# Reading a minibinder interface, edit by edit

The target is the anaerobic ribonucleoside-triphosphate reductase-activating protein of *Escherichia coli* O157:H7.

Target sequence: MNYHQYYPVDIVNGPGTRCTLFVSGCVHECPGCYNKSTWRVNSGQPFTKAMEDQIINDLNDTRIKRQGISLSGGDPLHPQNVPDILKLVQRIRAECPGKDIWVWTGYKLDELNAAQMQVVDLINVLVDGKFVQDLKDPSLIWRGSSNQVVHHLR

Starting binder sequence: SLELYREAVNEFAELMKELGMEPFVEAFLELMEIYDAEEVRALKESLARRVDDTGMLDEEEKKILLRKIDKIIEDAEQ

The predicted pose of the binder on its target:
Amino acid sequence: MNYHQYYPVDIVNGPGTRCTLFVSGCVHECPGCYNKSTWRVNSGQPFTKAMEDQIINDLNDTRIKRQGISLSGGDPLHPQNVPDILKLVQRIRAECPGKDIWVWTGYKLDELNAAQMQVVDLINVLVDGKFVQDLKDPSLIWRGSSNQVVHHLR
Amino acid sequence: SLELYREAVNEFAELMKELGMEPFVEAFLELMEIYDAEEVRALKESLARRVDDTGMLDEEEKKILLRKIDKIIEDAEQ
């Protein structure tokens, strides 16, 4: 997969001090057309082993204690992203004890397939649903529009 | 100096409250105990992105916020 930006220090995309990864790729597809979703999947930079190692090191940093990691940007549960996201989440669970994992997705929880659910089974919080401009509510915490739901899974 | 840094941090926290960013103030204050300009620069990047993505601040409010965090960075370097 590709990512647009990694923020090793963040306080505004979830609770506490976080590592925040903004992946490339969006939830919408348009079969056989040039839509922005296709371009965003290939945008950004490659998610390398070095980037994954940096995230693990930052999550285990004792000087700046992170509460956890936030996975957002495009869609971490986009089918092209799931293999890399699953590996990352599995590694965090194995190597970063006590750190939480928050994921934002444009999919709804009840429409996720088996591969996407492997990721969801390993995370603490899923924020599901597409951002809808007409339902925008600036008073909402950690979600942009009222149709989105914060699921505290574990 | 550390004294100037702490003053700038407290001023930024008060600005956050005025701008409707109260939910983030506790995490901000805990992080700023690090007293490290490079880490404050890193925070500035994620903060600026959130302001842009959500549109929570108008242009004047955004300019004030960014000047205040730049002051924290400056005081951490001295």
């Amino acid at each position: 997969m590709n990512y647009h930006q990694y923020y090793p220090v963040d306080i505004v995309n979830g609770p506490g001090t976080r590592c925040t990864l903004f992946v490339s790729g969006c939830v919408h597809e348009c079969p056989g057309c040039y839509n922005k979703s296709t371009w965003r999947v290939n945008s950004g930079q490659p998610f390398t082993k070095a980037m994954e190692d940096q995230i693990i090191n930052d999550l285990n940093d004792t000087r700046i204690k992170r509460q956890g990691i936030s996975l957002s940007g495009g869609d971490p549960l986009h089918p092209q992203n799931v293999p890399d996201i699953l590996k990352l989440v599995q590694r965090i669970r194995a190597e970063c004890p006590g750190k939480d994992i928050w994921v934002w997705t444009g999919y709804k929880l009840d429409e996720l397939n088996a591969a996407q659910m492997q990721v969801v089974d390993l995370i603490n919080v899923l924020v599901d649903g597409k951002f809808v401009q007409d339902l925008k509510d600036p008073s909402l915490i950690w979600r942009g529009s009222s149709n989105q739901v914060v699921h505290h899974l574990r | 100096s550390l004294e100037l840094y702490r003053e700038a941090v407290n001023e930024f926290a008060e600005l956050m409250k005025e701008l409707g960013m109260e939910p983030f103030v506790e995490a901000f204050l805990e992080l700023m105990e690090i007293y490290d300009a490079e880490e404050v620069r890193a925070l500035k990047e994620s903060l600026a992105r959130r302001v842009d993505d959500t549109g929570m601040l108008d242009e004047e409010e955004k300019k004030i916020l960014l000047r205040k965090i730049d002051k924290i960075i400056e005081d951490a370097e001295q």

Every structure and binding effect described here is computed rather than measured.

## Helices 2 and 3

Q: What happens when the binder takes F24Y in helix 2 and R49H in helix 3?

A: Predicted binding is unchanged, so the starting design remains the parent sequence. Tyr24 lies against target Ile11 and Val12, as phenylalanine does. His49 reproduces arginine's contacts with target Tyr7 and Phe22, including the hydrogen bond to Tyr7.

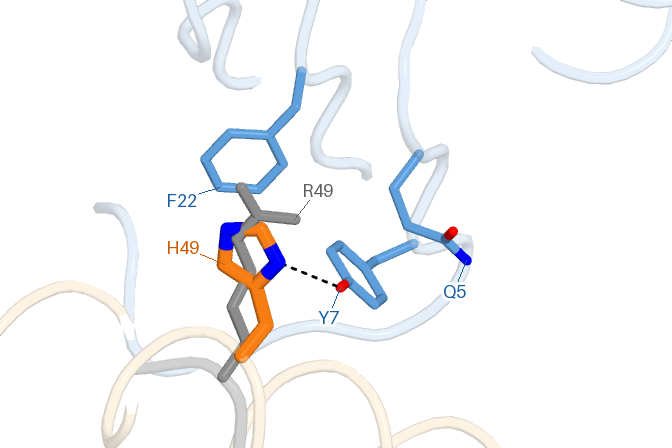
R49H is shown with the old side chain in gray, the new in orange, and target Gln5, Tyr7 and Phe22 in blue. Each close-up shows one of several predicted models, with close polar atoms joined by dashes; the text counts only contacts that most of the models share.

Q: How do E39I and D53R, both in helix 3, fare?

A: They are predicted to improve binding, and both enter the parent sequence. Ile39 gives up glutamate's salt bridge to target Arg63 but offers a nonpolar partner to target Ile64. Where Asp53 only grazes target Phe22, the longer Arg53 reaches target Tyr34 and hydrogen-bonds to Ser37. Either edit could supply the gain.

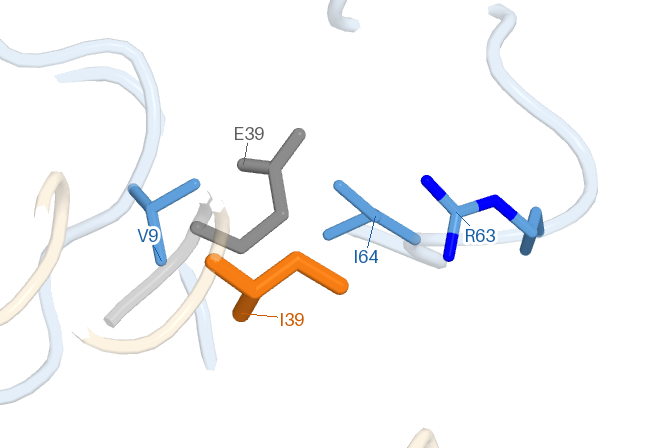
E39I appears beside target Val9, Arg63 and Ile64.

Q: What does I34A do in helix 2?

A: Predicted binding is reduced, and the edit is dropped. Isoleucine rests against target Arg63 and Ile64, which alanine scarcely reaches. Binder Leu31 and Ala42 also lose contact with target Val9, and binder Ser46 loses its hydrogen bond to that residue's backbone, suggesting that the loosening spreads.

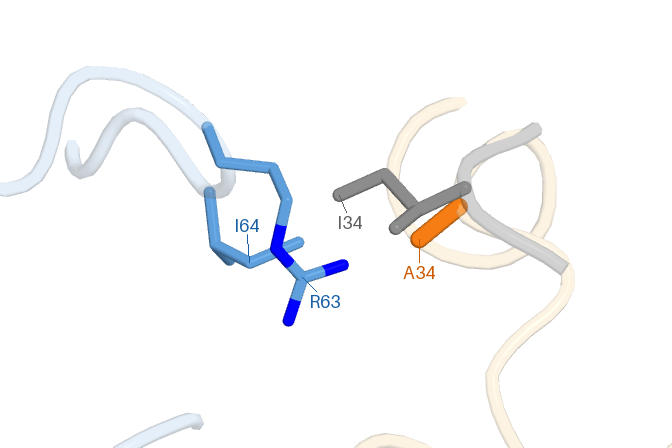
I34A is drawn with target Arg63 and Ile64.

Q: And A42F, which puts a ring on helix 3?

A: It probably impairs predicted binding, so alanine stays. Phenylalanine keeps the contact with target Val9 and adds Pro8, but binder Ser46 loses its hydrogen bond to the Val9 backbone. The ring may disturb a close fit.

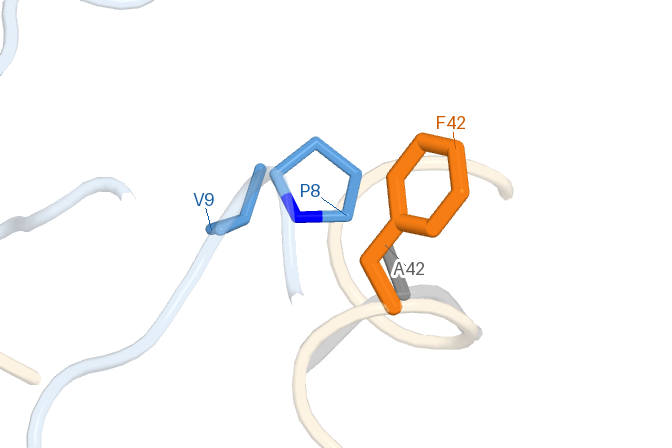
A42F is shown with target Pro8 and Val9.

Q: What follows from L31M in helix 2, D36E in the next loop and R49I in helix 3?

A: This variant comes out far behind in the prediction and is discarded. Met31 adds target Ile64 to leucine's Val9 and Thr17 contacts, and Glu36 preserves the salt bridge to target Arg63. Ile49 still meets target Tyr7 and Phe22 and adds Trp39, but cannot form arginine's hydrogen bond to Asn35. Elsewhere, binder Phe24 loses target Ile11. No single edit can be blamed.

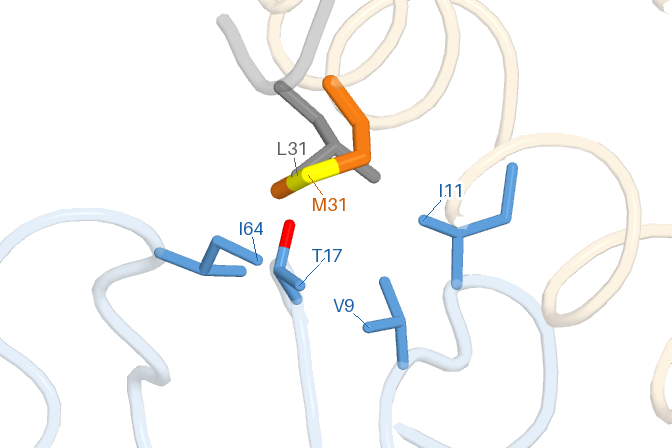
L31M appears among target Val9, Ile11, Thr17 and Ile64.

## Helix 3 and the target's aromatic residues

Q: What does R49H do alone?

A: Predicted binding is improved, and His49 joins the parent sequence. It keeps arginine's contacts with target Tyr7 and Phe22 while losing the hydrogen bond to Asn35. A compact, flat ring may suit these aromatic strand residues better than a flexible, charged chain. The same edit brings no gain alongside F24Y in the starting design, so context seems to matter.

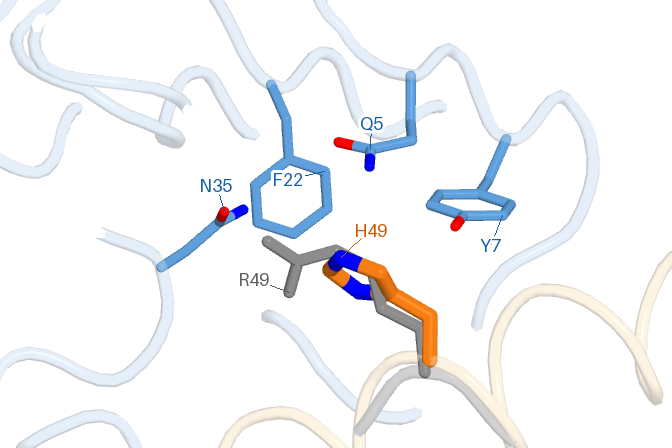
R49H is drawn with target Gln5, Tyr7, Phe22 and Asn35.

Q: Suppose E45M and R53M replace two charges on helix 3?

A: The prediction stays level, and neither is kept. Met45 touches target Tyr7 as glutamate does. Met53 loses arginine's hydrogen bond to target Asn13 and its close contact with Phe22 and Tyr34. Those interactions may be dispensable, or offset by a new backbone hydrogen bond from binder Thr54 to target Lys136.

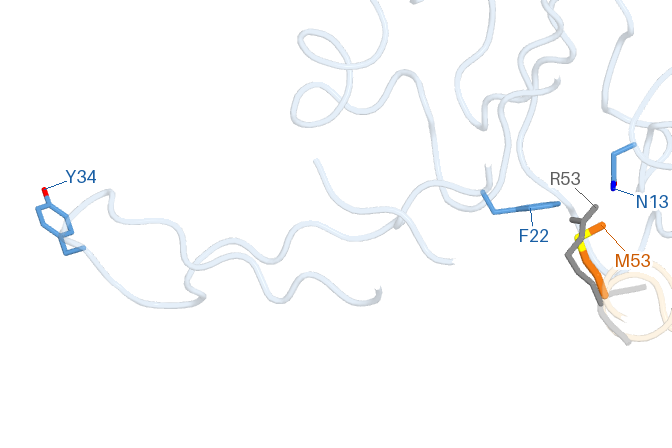
R53M is shown near target Asn13, Phe22 and Tyr34.

## Around the target's Ile11 loop, and out to helix 1

Q: What is the effect of F24Y by itself?

A: It is computed to be neutral, and the parent sequence stands. Either ring covers target Ile11 and Val12, and the added hydroxyl finds no hydrogen-bond partner on the target.

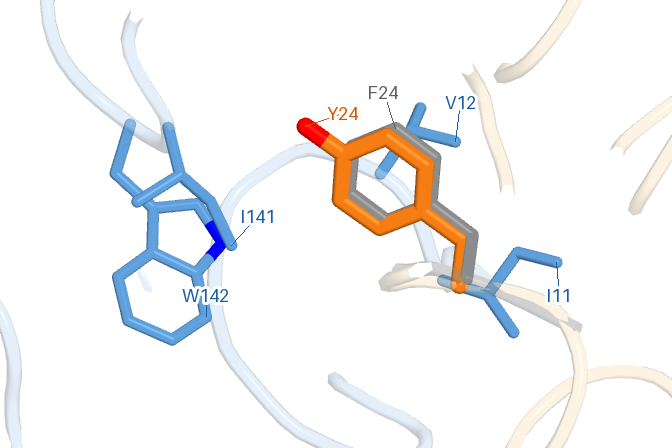
F24Y appears with target Ile11, Val12, Ile141 and Trp142.

Q: What if F24Y comes with A27T and I34V, all in helix 2?

A: Predicted binding is again unchanged, and none is adopted. Tyr24 holds the same contacts, and Thr27 takes alanine's place against target Ile11 and Gly16. The shorter Val34 keeps target Ile64 but loses Arg63. New contacts from binder Leu31 to target Thr17 and binder Ile39 to target Val9 may compensate.

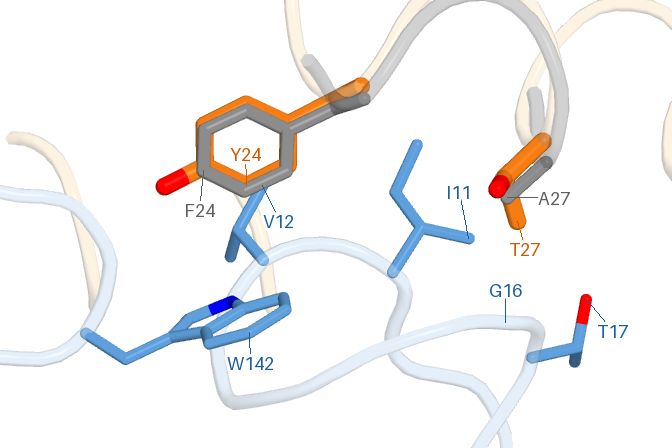
F24Y and A27T are drawn with target Ile11, Val12, Gly16, Thr17 and Trp142.

Q: How does the charge reversal E3R in helix 1 fare?

A: It ties with the parent sequence in the prediction and is left out. Neither side chain makes lasting contact with the target, which plausibly explains the indifference.

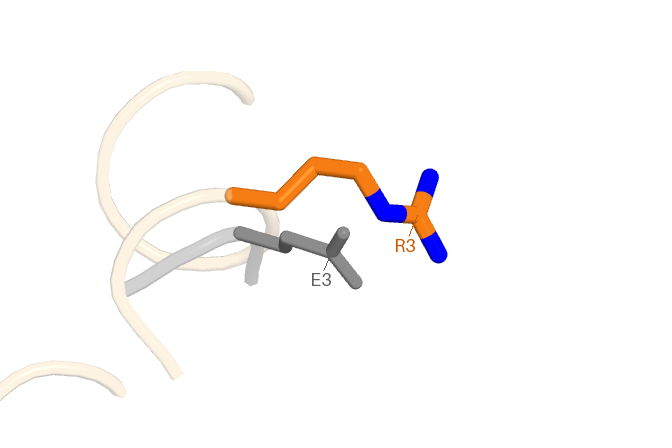
E3R is shown with no target residue near enough to draw.

Q: What about F24Y and I34V together with R50H in helix 3?

A: The variant comes out slightly ahead in the prediction and becomes the parent sequence. Tyr24 now reaches target Ile141 as well as Ile11 and Val12. Val34 loses target Ile64 and only brushes Arg63, while His50 stays against target Val12 without arginine's hydrogen bond to Asn13. Binder Leu31 and Ile39 again gain target Thr17 and Val9, respectively. The added packing may outweigh the losses, but no edit earns the credit alone.

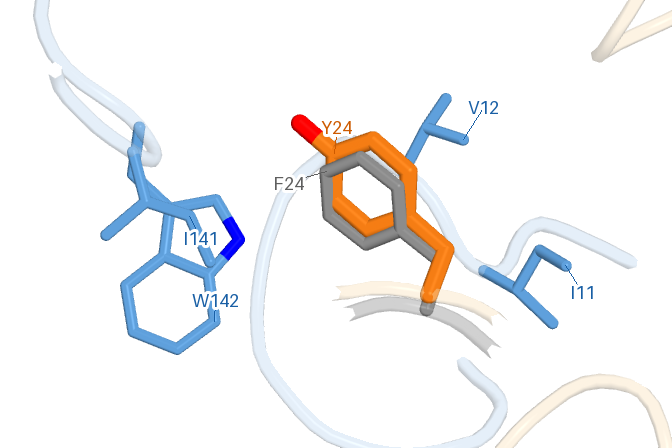
F24Y is shown beside target Ile11, Val12, Ile141 and Trp142.

## The target's Tyr7 and Phe22

Q: Where do E45F and H49V in helix 3 lead?

A: They are computed to be unfavorable and are not kept. Phe45 adds target Gln5 to glutamate's Tyr7 contact, but Val49 touches only target Tyr7, whereas histidine also spans Phe22. Losing that span may be the cost, though binder Arg53 also loses its hydrogen bond to target Asn13.

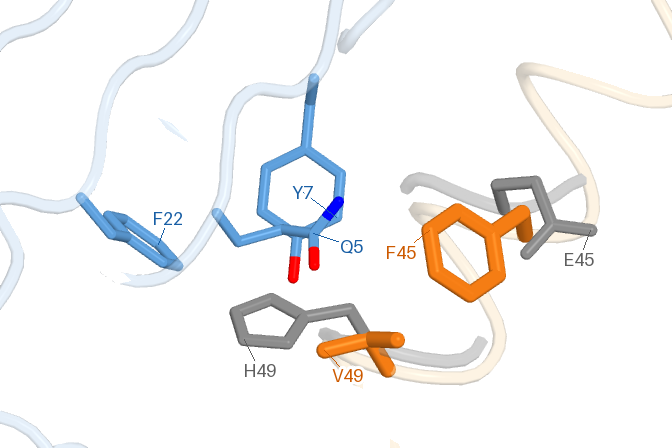
H49V and E45F appear with target Gln5, Tyr7 and Phe22.

Q: What if H49S and H50K replace the neighboring histidines?

A: The pair is predicted to impair binding, so both histidines stay. Ser49 gains a hydrogen bond to target Tyr7, and Lys50 gains one to the backbone of target Val12. Yet position 49 again loses target Phe22, and binder Leu43 again loses target Val9. The hydrogen bonds apparently do not repay the lost packing.

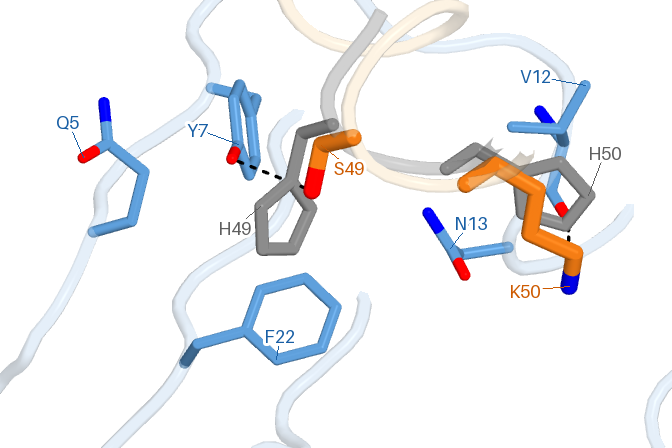
H49S and H50K are drawn with target Gln5, Tyr7, Val12, Asn13 and Phe22.

## Both contact helices and the outlying positions

Q: What comes of S1G at the N-terminus, V34A in helix 2 and A42L in helix 3?

A: Predicted binding holds steady, and so does the parent sequence. Position 1 has no stable target contact either way. Ala34 makes a backbone hydrogen bond to target Arg63, which valine only skims, and Leu42 adds target Pro8 to alanine's Val9 contact. In this company, a small residue at 34 and a larger one at 42 are tolerated.

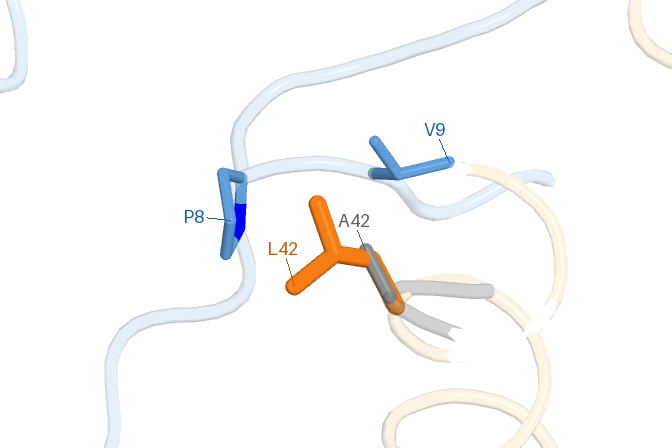
A42L is shown beside target Pro8 and Val9.

Q: How about L4R, E45A and K63R, in binder helices 1, 3 and 4?

A: Together they are computed to be neutral, and none is carried forward. Binder positions 4 and 63 have no lasting target contact before or after. Ala45 still touches target Tyr7, suggesting that glutamate's charge and length are not needed there.

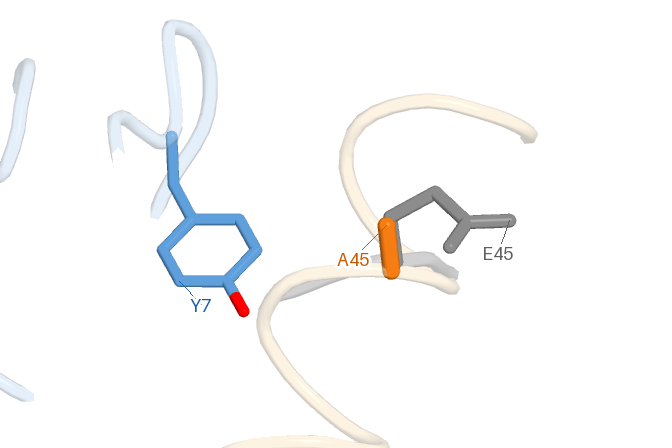
E45A appears next to target Tyr7.

Q: What do F28L in helix 2 and I39V and R53Y in helix 3 do?

A: They leave predicted binding about the same and are set aside. Leu28 retains phenylalanine's contact with target Ile11, and Val39 keeps target Ile64 but loses Val9. Tyr53 gives up arginine's contacts with target Asn13, Phe22 and Tyr34, merely grazing Gly73. The contacts do not explain why these losses cost so little.

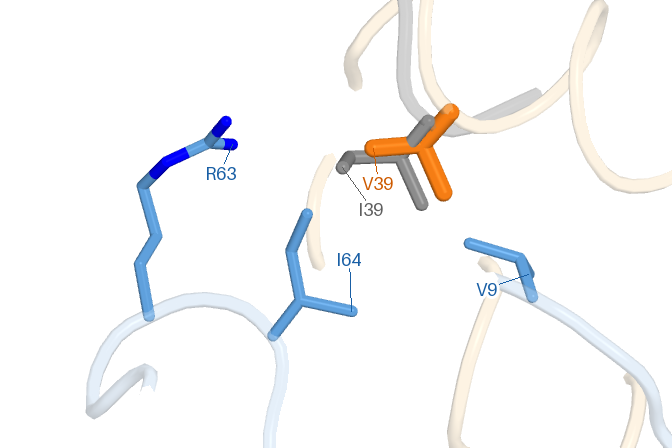
I39V is drawn with target Val9, Arg63 and Ile64.

Q: And A27E in helix 2, with A42Y and H49Y in helix 3?

A: The variant draws level in the prediction, and the parent sequence is retained. Glu27 keeps alanine's contacts and adds hydrogen bonds to target Thr17, while Tyr42 adds target Pro8. Tyr49 spans target Tyr7 and Phe22 like histidine and also reaches Gln5, consistent with a ring suiting this site. Binder Leu31 and Leu43 both lose target Val9, perhaps cancelling the gains.

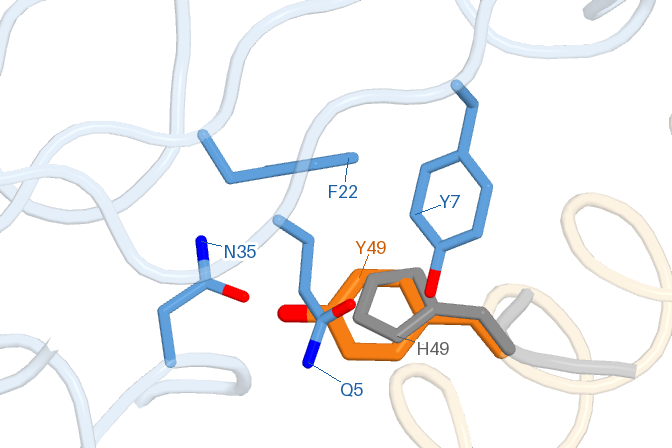
H49Y is shown with target Gln5, Tyr7, Phe22 and Asn35.

## The whole interface

The best design in the series carries F24Y, I34V, E39I, R49H, R50H and D53R. Its predicted binding is far better than that of the start, and its interface is modelled with confidence.

Final binder sequence: SLELYREAVNEFAELMKELGMEPYVEAFLELMEVYDAEIVRALKESLAHHVDRTGMLDEEEKKILLRKIDKIIEDAEQ

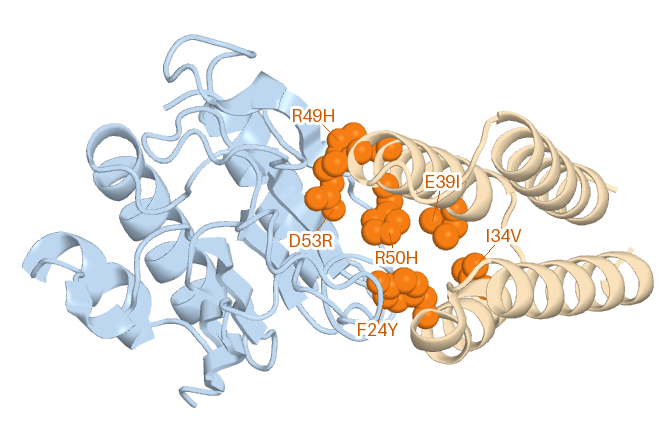
The final complex shows the target in pale blue and the binder in pale orange, with side chains that differ from the start as orange spheres.

The predictions favor a largely nonpolar face on helices 2 and 3 covering the target's Val9, Ile11 and Val12. The binder supplies it with an aromatic ring at 24, hydrophobic side chains at 28, 31, 39 and 43, and alanines at 27 and 42. Binder Ser46 adds a hydrogen bond to the target's Val9 backbone, and His50 rests on target Val12.

At binder position 49, the predictions favor a ring spanning target Tyr7 and Phe22: histidine gives the only gain traced to a single edit, and tyrosine is tolerated in combination. Binder Ile39 and Arg53 are favored as a pair, though Arg53 can be replaced in combined variants without a net cost. Position 45 appears permissive, as do the tested positions outside the interface.

The predictions argue against isoleucine, valine or serine at 49, although each is tested only alongside other edits. They also disfavor I34A alone and probably A42F alone, while similar side chains are tolerated in other combinations. Above all, extra hydrogen bonds or bulk bring no reliable predicted gain when existing packing is lost.